Client: The target is a DUF6457 domain-containing protein from Cellulomonadaceae.

Target sequence: MNEYDAREAAPDPADDAVRWAALVTAELDIPGDDLGRLSRSVLDMVRDVAHGVNRPSAPLTAFLVGLAAGRAAQANGAQIDVEVQTRLDQVMHLVQSWQTANEQ

Starting minibinder: DDDDDEITLEEAAEILREGLELARRNGFNPFVVFFSFFFFLSAVYALSDGEDPEEAIRIFSSPFSEFLSSS

Modelled complex:
């Protein structure tokens, strides 16, 4: 079992995600300049969840962050990057609490 | 299956169906769901070494299209 190394280097999945986001935002006429940077932050959170909780929880958490941030951005008229980052911070706090509660 | 296992595309599809069911039950706007699907895809790629992006898109397109059709 080798979960491991923060020195992960291969940004290939992140690059594909950024390209996909650019295509989608252009097609839907959504302002998406910040979405590429948000993808990196989301992937950092994904790694934190995978390491601190478990790997299967990370894709679900990423989906839930998108739901919450997207709804808030529509309701508030606020920038999507702010709403996403707020939820990422909340998730990182939850991971820390989870680890403390499970103290292995 | 636990913390250290790679996520297979079939396991990821089950997780996606759970998320889509939650979104449907709570009346989330389809644009918000599509946005969330993108974050889900990014996470699957980050956790699934060696996966073919085209194959992942094909596997996930079916449940997502069914969700949009039923909305």
């Amino acid at each position: 079992m080798n979960e491991y190394d923060a020195r992960e280097a291969a940004p290939d999945p992140a690059d594909d995600a950024v390209r996909w986001a650019a295509l989608v935002t252009a097609e839907l006429d959504i302002p998406g300049d910040d979405l590429g940077r948000l993808s990196r932050s989301v992937l950092d959170m994904v790694r934190d969840v995978a390491h601190g909780v478990n790997r299967p929880s990370a894709p679900l958490t990423a989906f839930l962050v998108g739901l919450a941030a997207g709804r808030a951005a529509q309701a508030n008229g606020a920038q999507i990057d702010v709403e996403v980052q707020t939820r990422l911070d909340q998730v990182m706090h939850l991971v820390q609490s989870w680890q403390t509660a499970n103290e292995q | 299956d636990d913390d250290d296992d790679e996520i297979t595309l079939e396991e990821a599809a089950e997780i996606l169906r759970e998320g889509l069911e939650l979104a449907r039950r709570n009346g989330f706007n389809p644009f918000v769901v599509f946005f969330s699907f993108f974050f889900f895809l990014s996470a699957v790629y980050a956790l699934s070494d060696g996966e073919d992006p085209e194959e992942a898109i094909r596997i996930f397109s079916s449940p997502f299209s069914e969700f949009l059709s039923s909305s």

Consultant: Every structure here is a prediction, and every binding outcome is inferred from those structures, not measured.

Client: What happens when the binder takes D4N, S36L, F39W and L47Y?

Consultant: This mutant is predicted to impair binding, so the starting design remains the reference. Binder S36 originally hydrogen-bonds to the backbone of target G66 and L67, while F39 and L47 rest against target residues including V42 and V46. Larger side chains may crowd these sites, but the mutant has no reliable pose to show it.

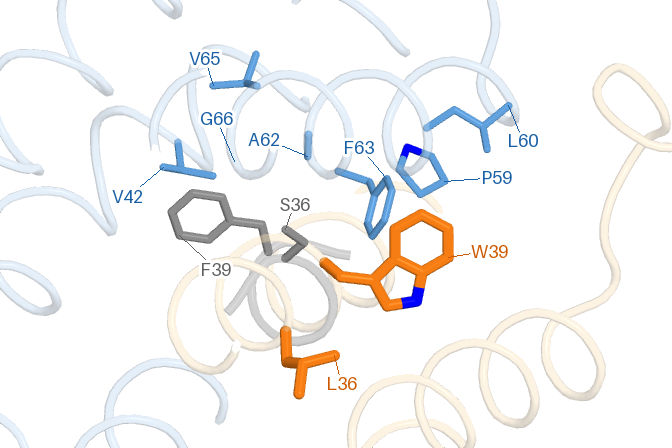
Binder F39W and S36L near target V42, F63 and G66, with old side chains gray, new ones orange and target residues blue. Only one of the repeated predictions is pictured each time, with dashes for its possible hydrogen bonds; the discussion ignores those that don't recur across predictions.

Client: How about E6D, I7T, F35I and F38L?

Consultant: The calculation disfavors them. In the reference, binder I7 touches target P56 and P59, and both phenylalanines reach target L35. Shrinking all three could remove hydrophobic packing, although the mutant's placement is too uncertain to tell.

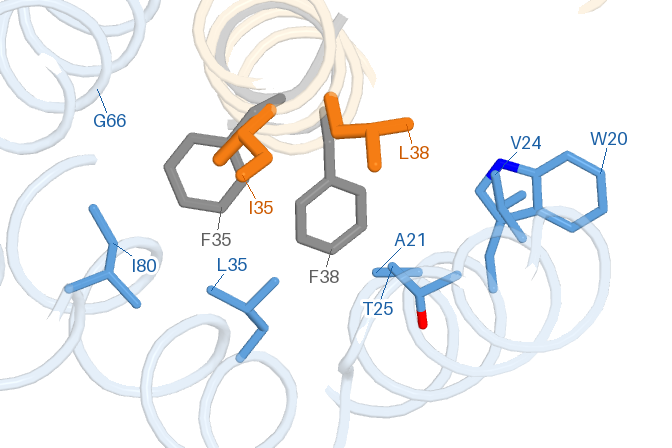
Binder F35I and F38L near target A21, L35, G66 and I80.

Client: What do N29S and F31R do?

Consultant: They are predicted to improve binding greatly, and both enter the reference. Binder S29 hydrogen-bonds to target Q74, which asparagine only grazes. R31 gives up the phenylalanine's contact with target L28, but binder L41, Y45 and L47 gain packing on target W20, A17 and R55, respectively. The second helix may sit better overall, though neither mutation can take the credit alone.

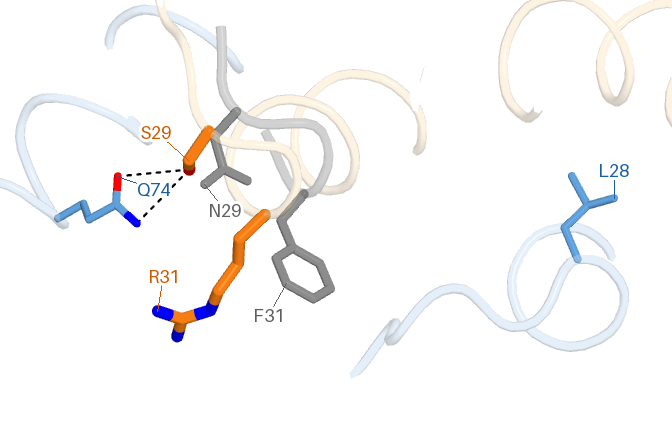
Binder F31R and N29S with target L28 and Q74.

Client: And I7A with P53A?

Consultant: That pair is strongly disfavored. Binder I7 packs against target P56, and binder P53 against target W20; the alanines keep neither contact. Binder L47 also loses its packing on target R55. A new contact between binder A46 and target L43 apparently cannot compensate.

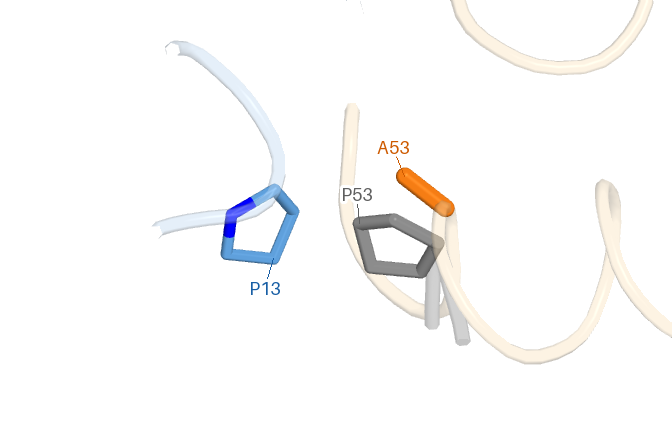
Binder P53A near target P13, with the old binder laid onto the new pose.

Client: How do I7L, I15K, A23V and P53S fare?

Consultant: They are predicted to impair binding severely. No dependable pose emerges, so the clues come from the reference, where binder I15 lies against target P56 and L60. Lysine would bring a charge to that nonpolar patch, while serine might weaken binder position 53's packing on target W20.

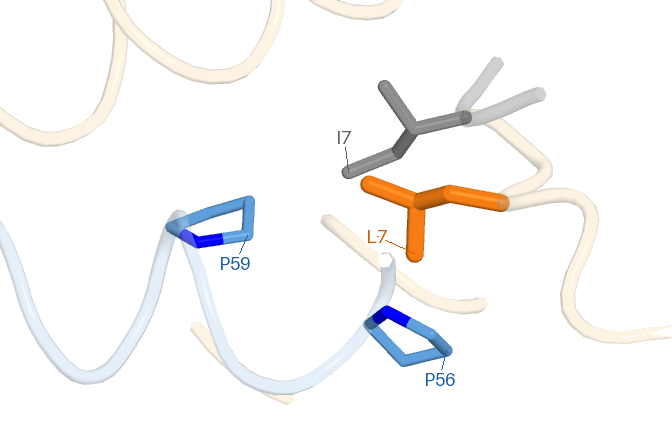
Binder I7L beside target P56 and P59.

Client: What about D5W and A23I?

Consultant: The calculation strongly disfavors this mutant and cannot place it confidently. In the reference, binder D5 only brushes target R55, whereas A23 sits against target L67. A branched isoleucine may not fit where a methyl group does, but the tryptophan could also contribute.

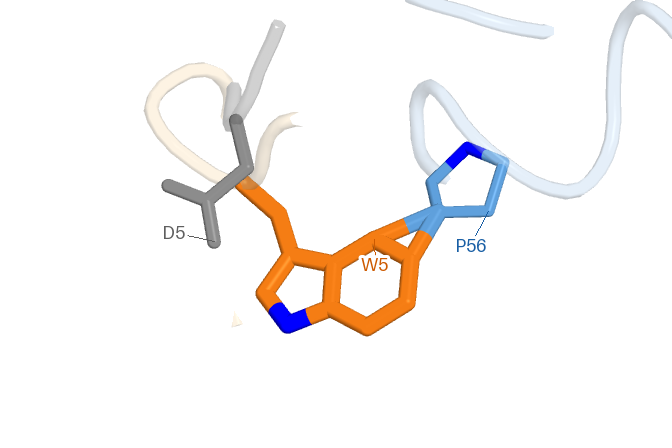
Binder D5W near target P56.

Client: What comes of L20N with F28Y?

Consultant: Predicted binding is much worse. Binder Y28 keeps the ring's contacts with target L67 and R71, but N20 nearly loses target F63, and binder A23 no longer packs against target L67. A polar amide is a poor substitute for leucine beside an aromatic ring, making L20N the likelier cause.

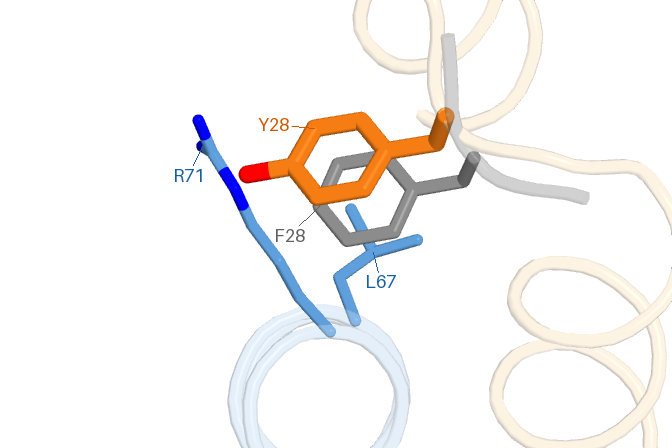
Binder F28Y with target L67 and R71.

Client: And G19A, F38S, F39L and A46E together?

Consultant: The calculation favors them, and all four join the reference. Binder A19 adds a methyl group against target F63. Binder E46 lies along target L43, V46 and R47, and its carboxylate forms a salt bridge with that arginine. L39 still reaches target V42 and A62, while S38 gives up firm packing on target A21 and L35. The gains seem to outweigh that loss, though their separate contributions are unknown.

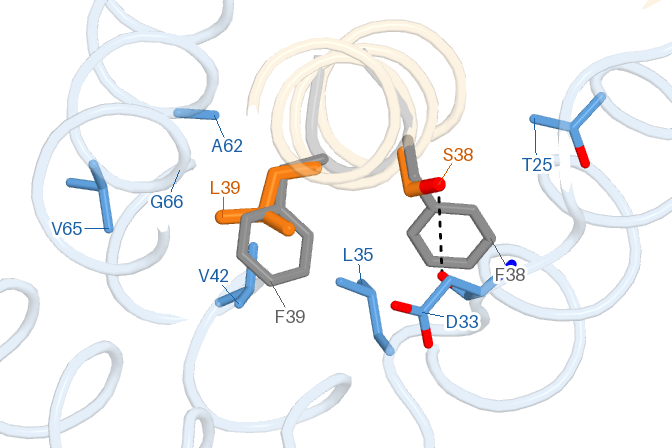
Binder F39L and F38S near target T25, L35, V42 and A62.

Client: What is the effect of A19K, F28Y, L41F and I57T?

Consultant: They are predicted to impair binding sharply. Binder Y28 gains a hydrogen bond to target R71, and K19 reaches target L64, but the pose shifts. F41 trades target A21 and V24 for A17, and T57 loses target V24, E27 and L28. The added contacts apparently do not replace the packing around target V24.

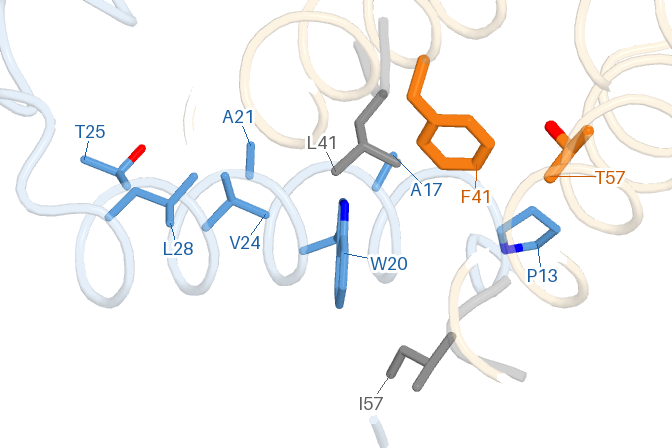
Binder L41F and I57T near target A17, A21, V24 and L28.

Client: How does A19N with F40M compare?

Consultant: It is heavily disfavored. Binder M40 still meets target P59 and F63, and N19 meets target F63 and L64. Yet the binder moves, separating its I15 from target P56 and its F34 from target I30. Both larger residues tried at binder position 19 accompany a shift, suggesting limited room, although neither comes alone.

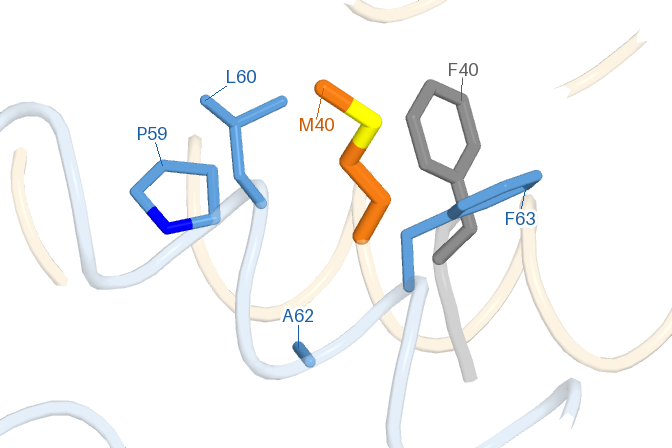
Binder F40M with target P59, L60, A62 and F63.

Client: What about I15L, L39I, A43G and A56V?

Consultant: This set is predicted to impair binding substantially. Binder G43 lacks the methyl group that rests on target V46 and P59, and glycine also tends to destabilize helices. I39 loses target L35 and V65, V56 loses target W20, and the pose shifts. Conservative substitutions can apparently add up to a poor fit.

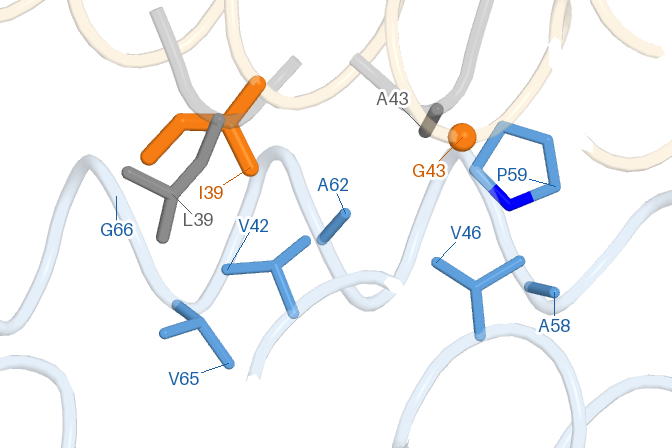
Binder L39I and A43G near target V42, V46, P59 and A62.

Client: And A23L with L39A?

Consultant: The calculation strongly disfavors the pair, giving no trustworthy pose. Leucine at binder position 23 may crowd target L67, as valine and isoleucine might. Alanine at binder position 39 would probably leave a gap beside target V42, A62 and V65.

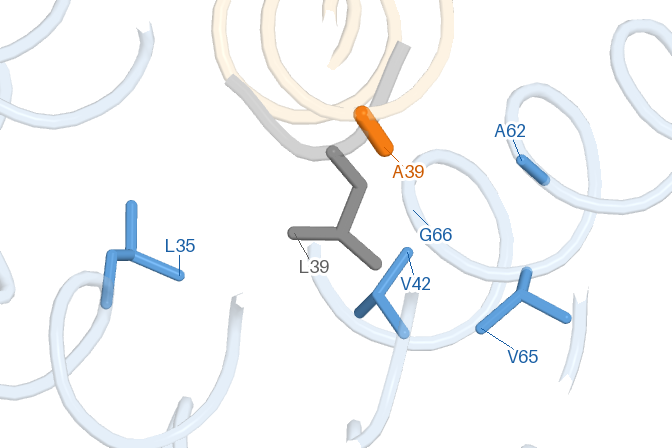
Binder L39A near target L35, V42, A62 and V65.

Client: What do V32I and D52E change?

Consultant: Predicted binding is about the same, so the reference stands. Binder I32 keeps target L67 and G70 and exchanges Q74 for R71, while binder S29 loses its hydrogen bond to target Q74. That bond may therefore be dispensable. Binder position 52 has little contact either way.

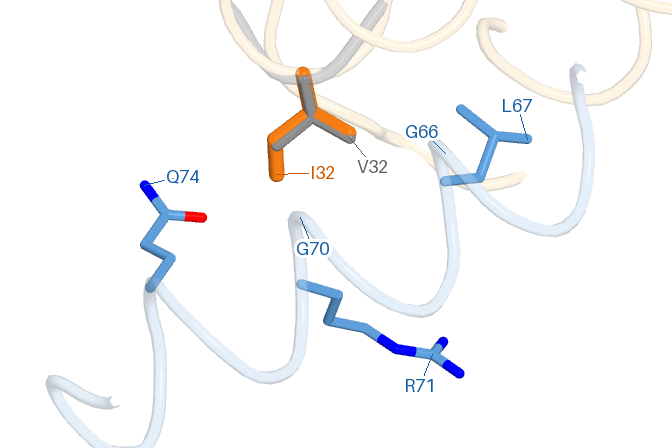
Binder V32I with target L67, G70, R71 and Q74.

Client: How about I15T and S42F?

Consultant: This mutant is predicted to improve binding and becomes the reference. Where binder S42 hardly reaches the target, F42 packs against target A17, V18, A21, L35, S39 and V42, apparently filling a largely nonpolar hollow. Binder P53 also gains target L23. T15 keeps target L60 but loses P56, so the ring is the more plausible source of the gain, though it is not tested alone.

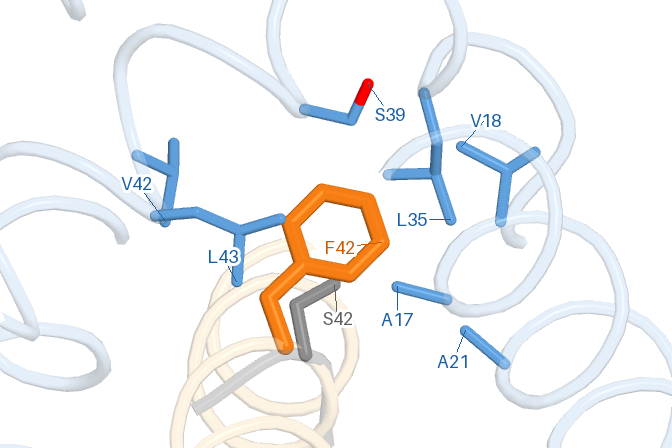
Binder S42F among target A17, V18, A21, L35, S39 and V42.

Client: What happens with Y45F and I57D?

Consultant: They are strongly disfavored. Without its hydroxyl, binder residue 45 keeps target W20 but loses D16 and A17. Binder D57 loses target V24 and E27, perhaps because aspartate suits neither a hydrophobic nor an acidic neighbor. Binder F34 also comes away from target I30 and P31.

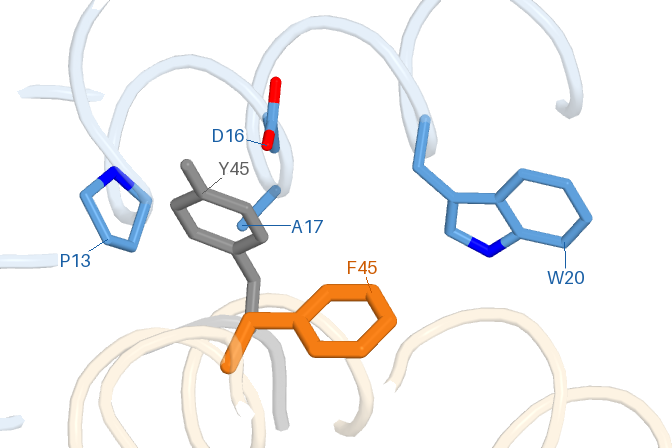
Binder Y45F near target D16, A17 and W20.

Client: And I57D paired with F28M?

Consultant: This too is predicted to impair binding greatly. Binder M28 preserves contact with target L67 and R71, but D57 again has no stable partner, and the pose shifts. Sharing I57D with the previous mutant casts suspicion on the aspartate without isolating it.

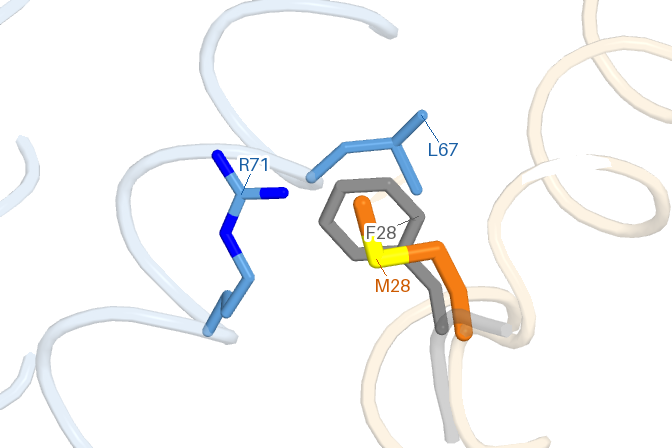
Binder F28M beside target L67 and R71, with the old binder laid onto the new pose.

Client: How do D5A, F40Y, P53L and I57Y fare?

Consultant: The calculation disfavors them by a wide margin. Binder Y40 retains target P59 and F63, but A5 loses a backbone hydrogen bond to target R55. L53 and Y57 disengage from target W20, L23, V24 and E27, suggesting that the binder's third helix needs a particular shape more than bulk.

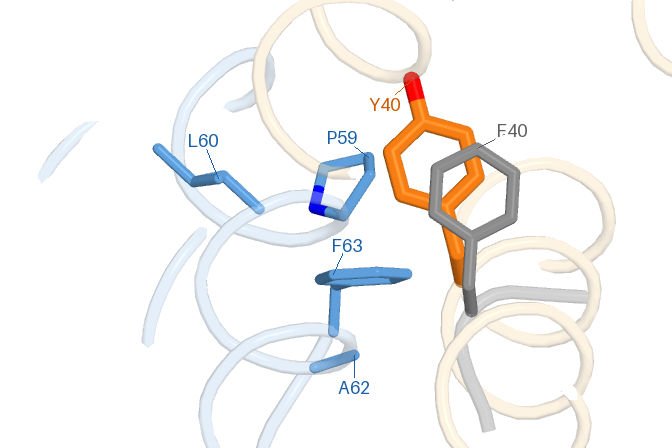
Binder F40Y with target P59, L60, A62 and F63.

Client: What about I7L and F42L?

Consultant: They leave predicted binding essentially unchanged and are not carried forward. Binder L7 keeps target P59 but loses R55. L42 keeps all the phenylalanine's partners except target A21, so a sizeable aliphatic side chain seems able to stand in for the ring.

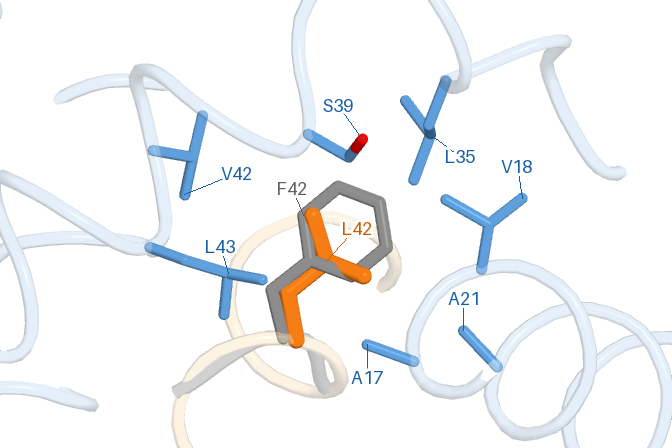
Binder F42L among target A17, V18, A21, L35, S39 and V42.

Client: And S36Y with L39Y?

Consultant: These are predicted to impair binding severely. In the reference, binder S36 lies against the target backbone at G66 and L67, and L39 meets target A62 and V84. Two tyrosines probably overfill this space, though there is no reliable pose to confirm it.

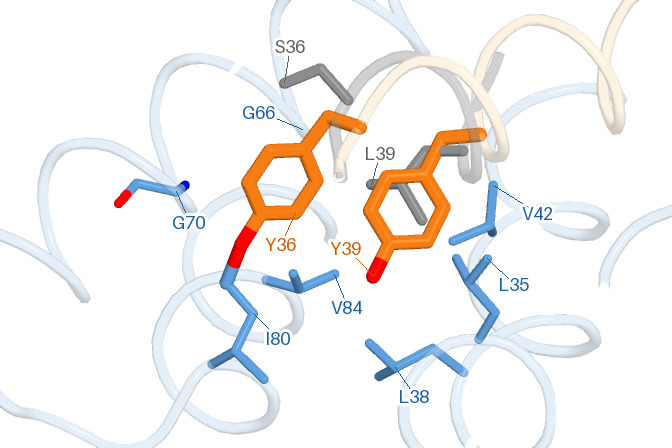
Binder S36Y and L39Y near target V42, G66, G70 and V84.

Client: Which design is best overall?

Consultant: The reference carrying I15T, G19A, N29S, F31R, F38S, F39L, S42F and A46E. The calculation strongly favors it over the start, and its interface is confidently predicted.

Final sequence: DDDDDEITLEEAAETLREALELARRNGFSPRVVFFSFSLFLFAVYELSDGEDPEEAIRIFSSPFSEFLSSS

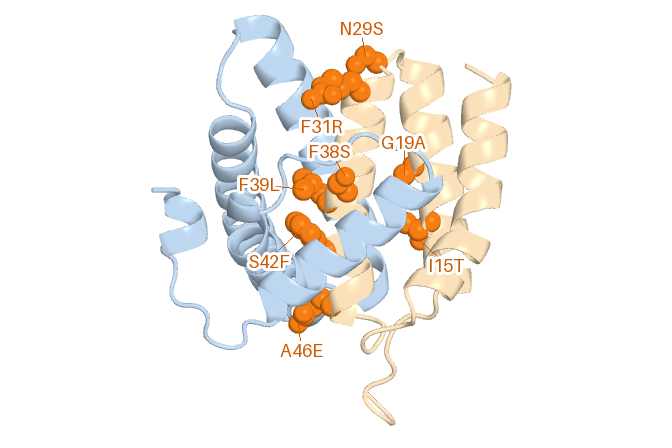
The final complex, with the target pale blue, the binder pale orange and side chains that differ from the start as orange spheres.

Client: What does this target want from a binder?

Consultant: The predictions favor a broad hydrophobic interface centered on the binder's second helix. There, F35 and L39 reach target V84, F40 covers target P59 and F63, and L41 meets target W20, A21 and V24. Phenylalanine or leucine suits binder position 42. On one flank, binder L16, A19 and L20 gather around target F63; on the other, binder Y45, P53 and A56 meet target W20, with I57 against target V24. The favored polar contacts include binder S36 to the target backbone and binder E46 to target R47.

They also favor keeping the binder's close-fitting positions small, with alanine at 19, 23 and 43 and serine at 36. Avoid added bulk at 19, 23 and 36, glycine at 43, polar replacements for L20 or I57, and loss of P53. At binder position 39, leucine is the best-supported choice, while alanine, isoleucine, tyrosine and tryptophan appear only in disfavored mutants. Because every mutant combines mutations, each of these preferences remains an inference.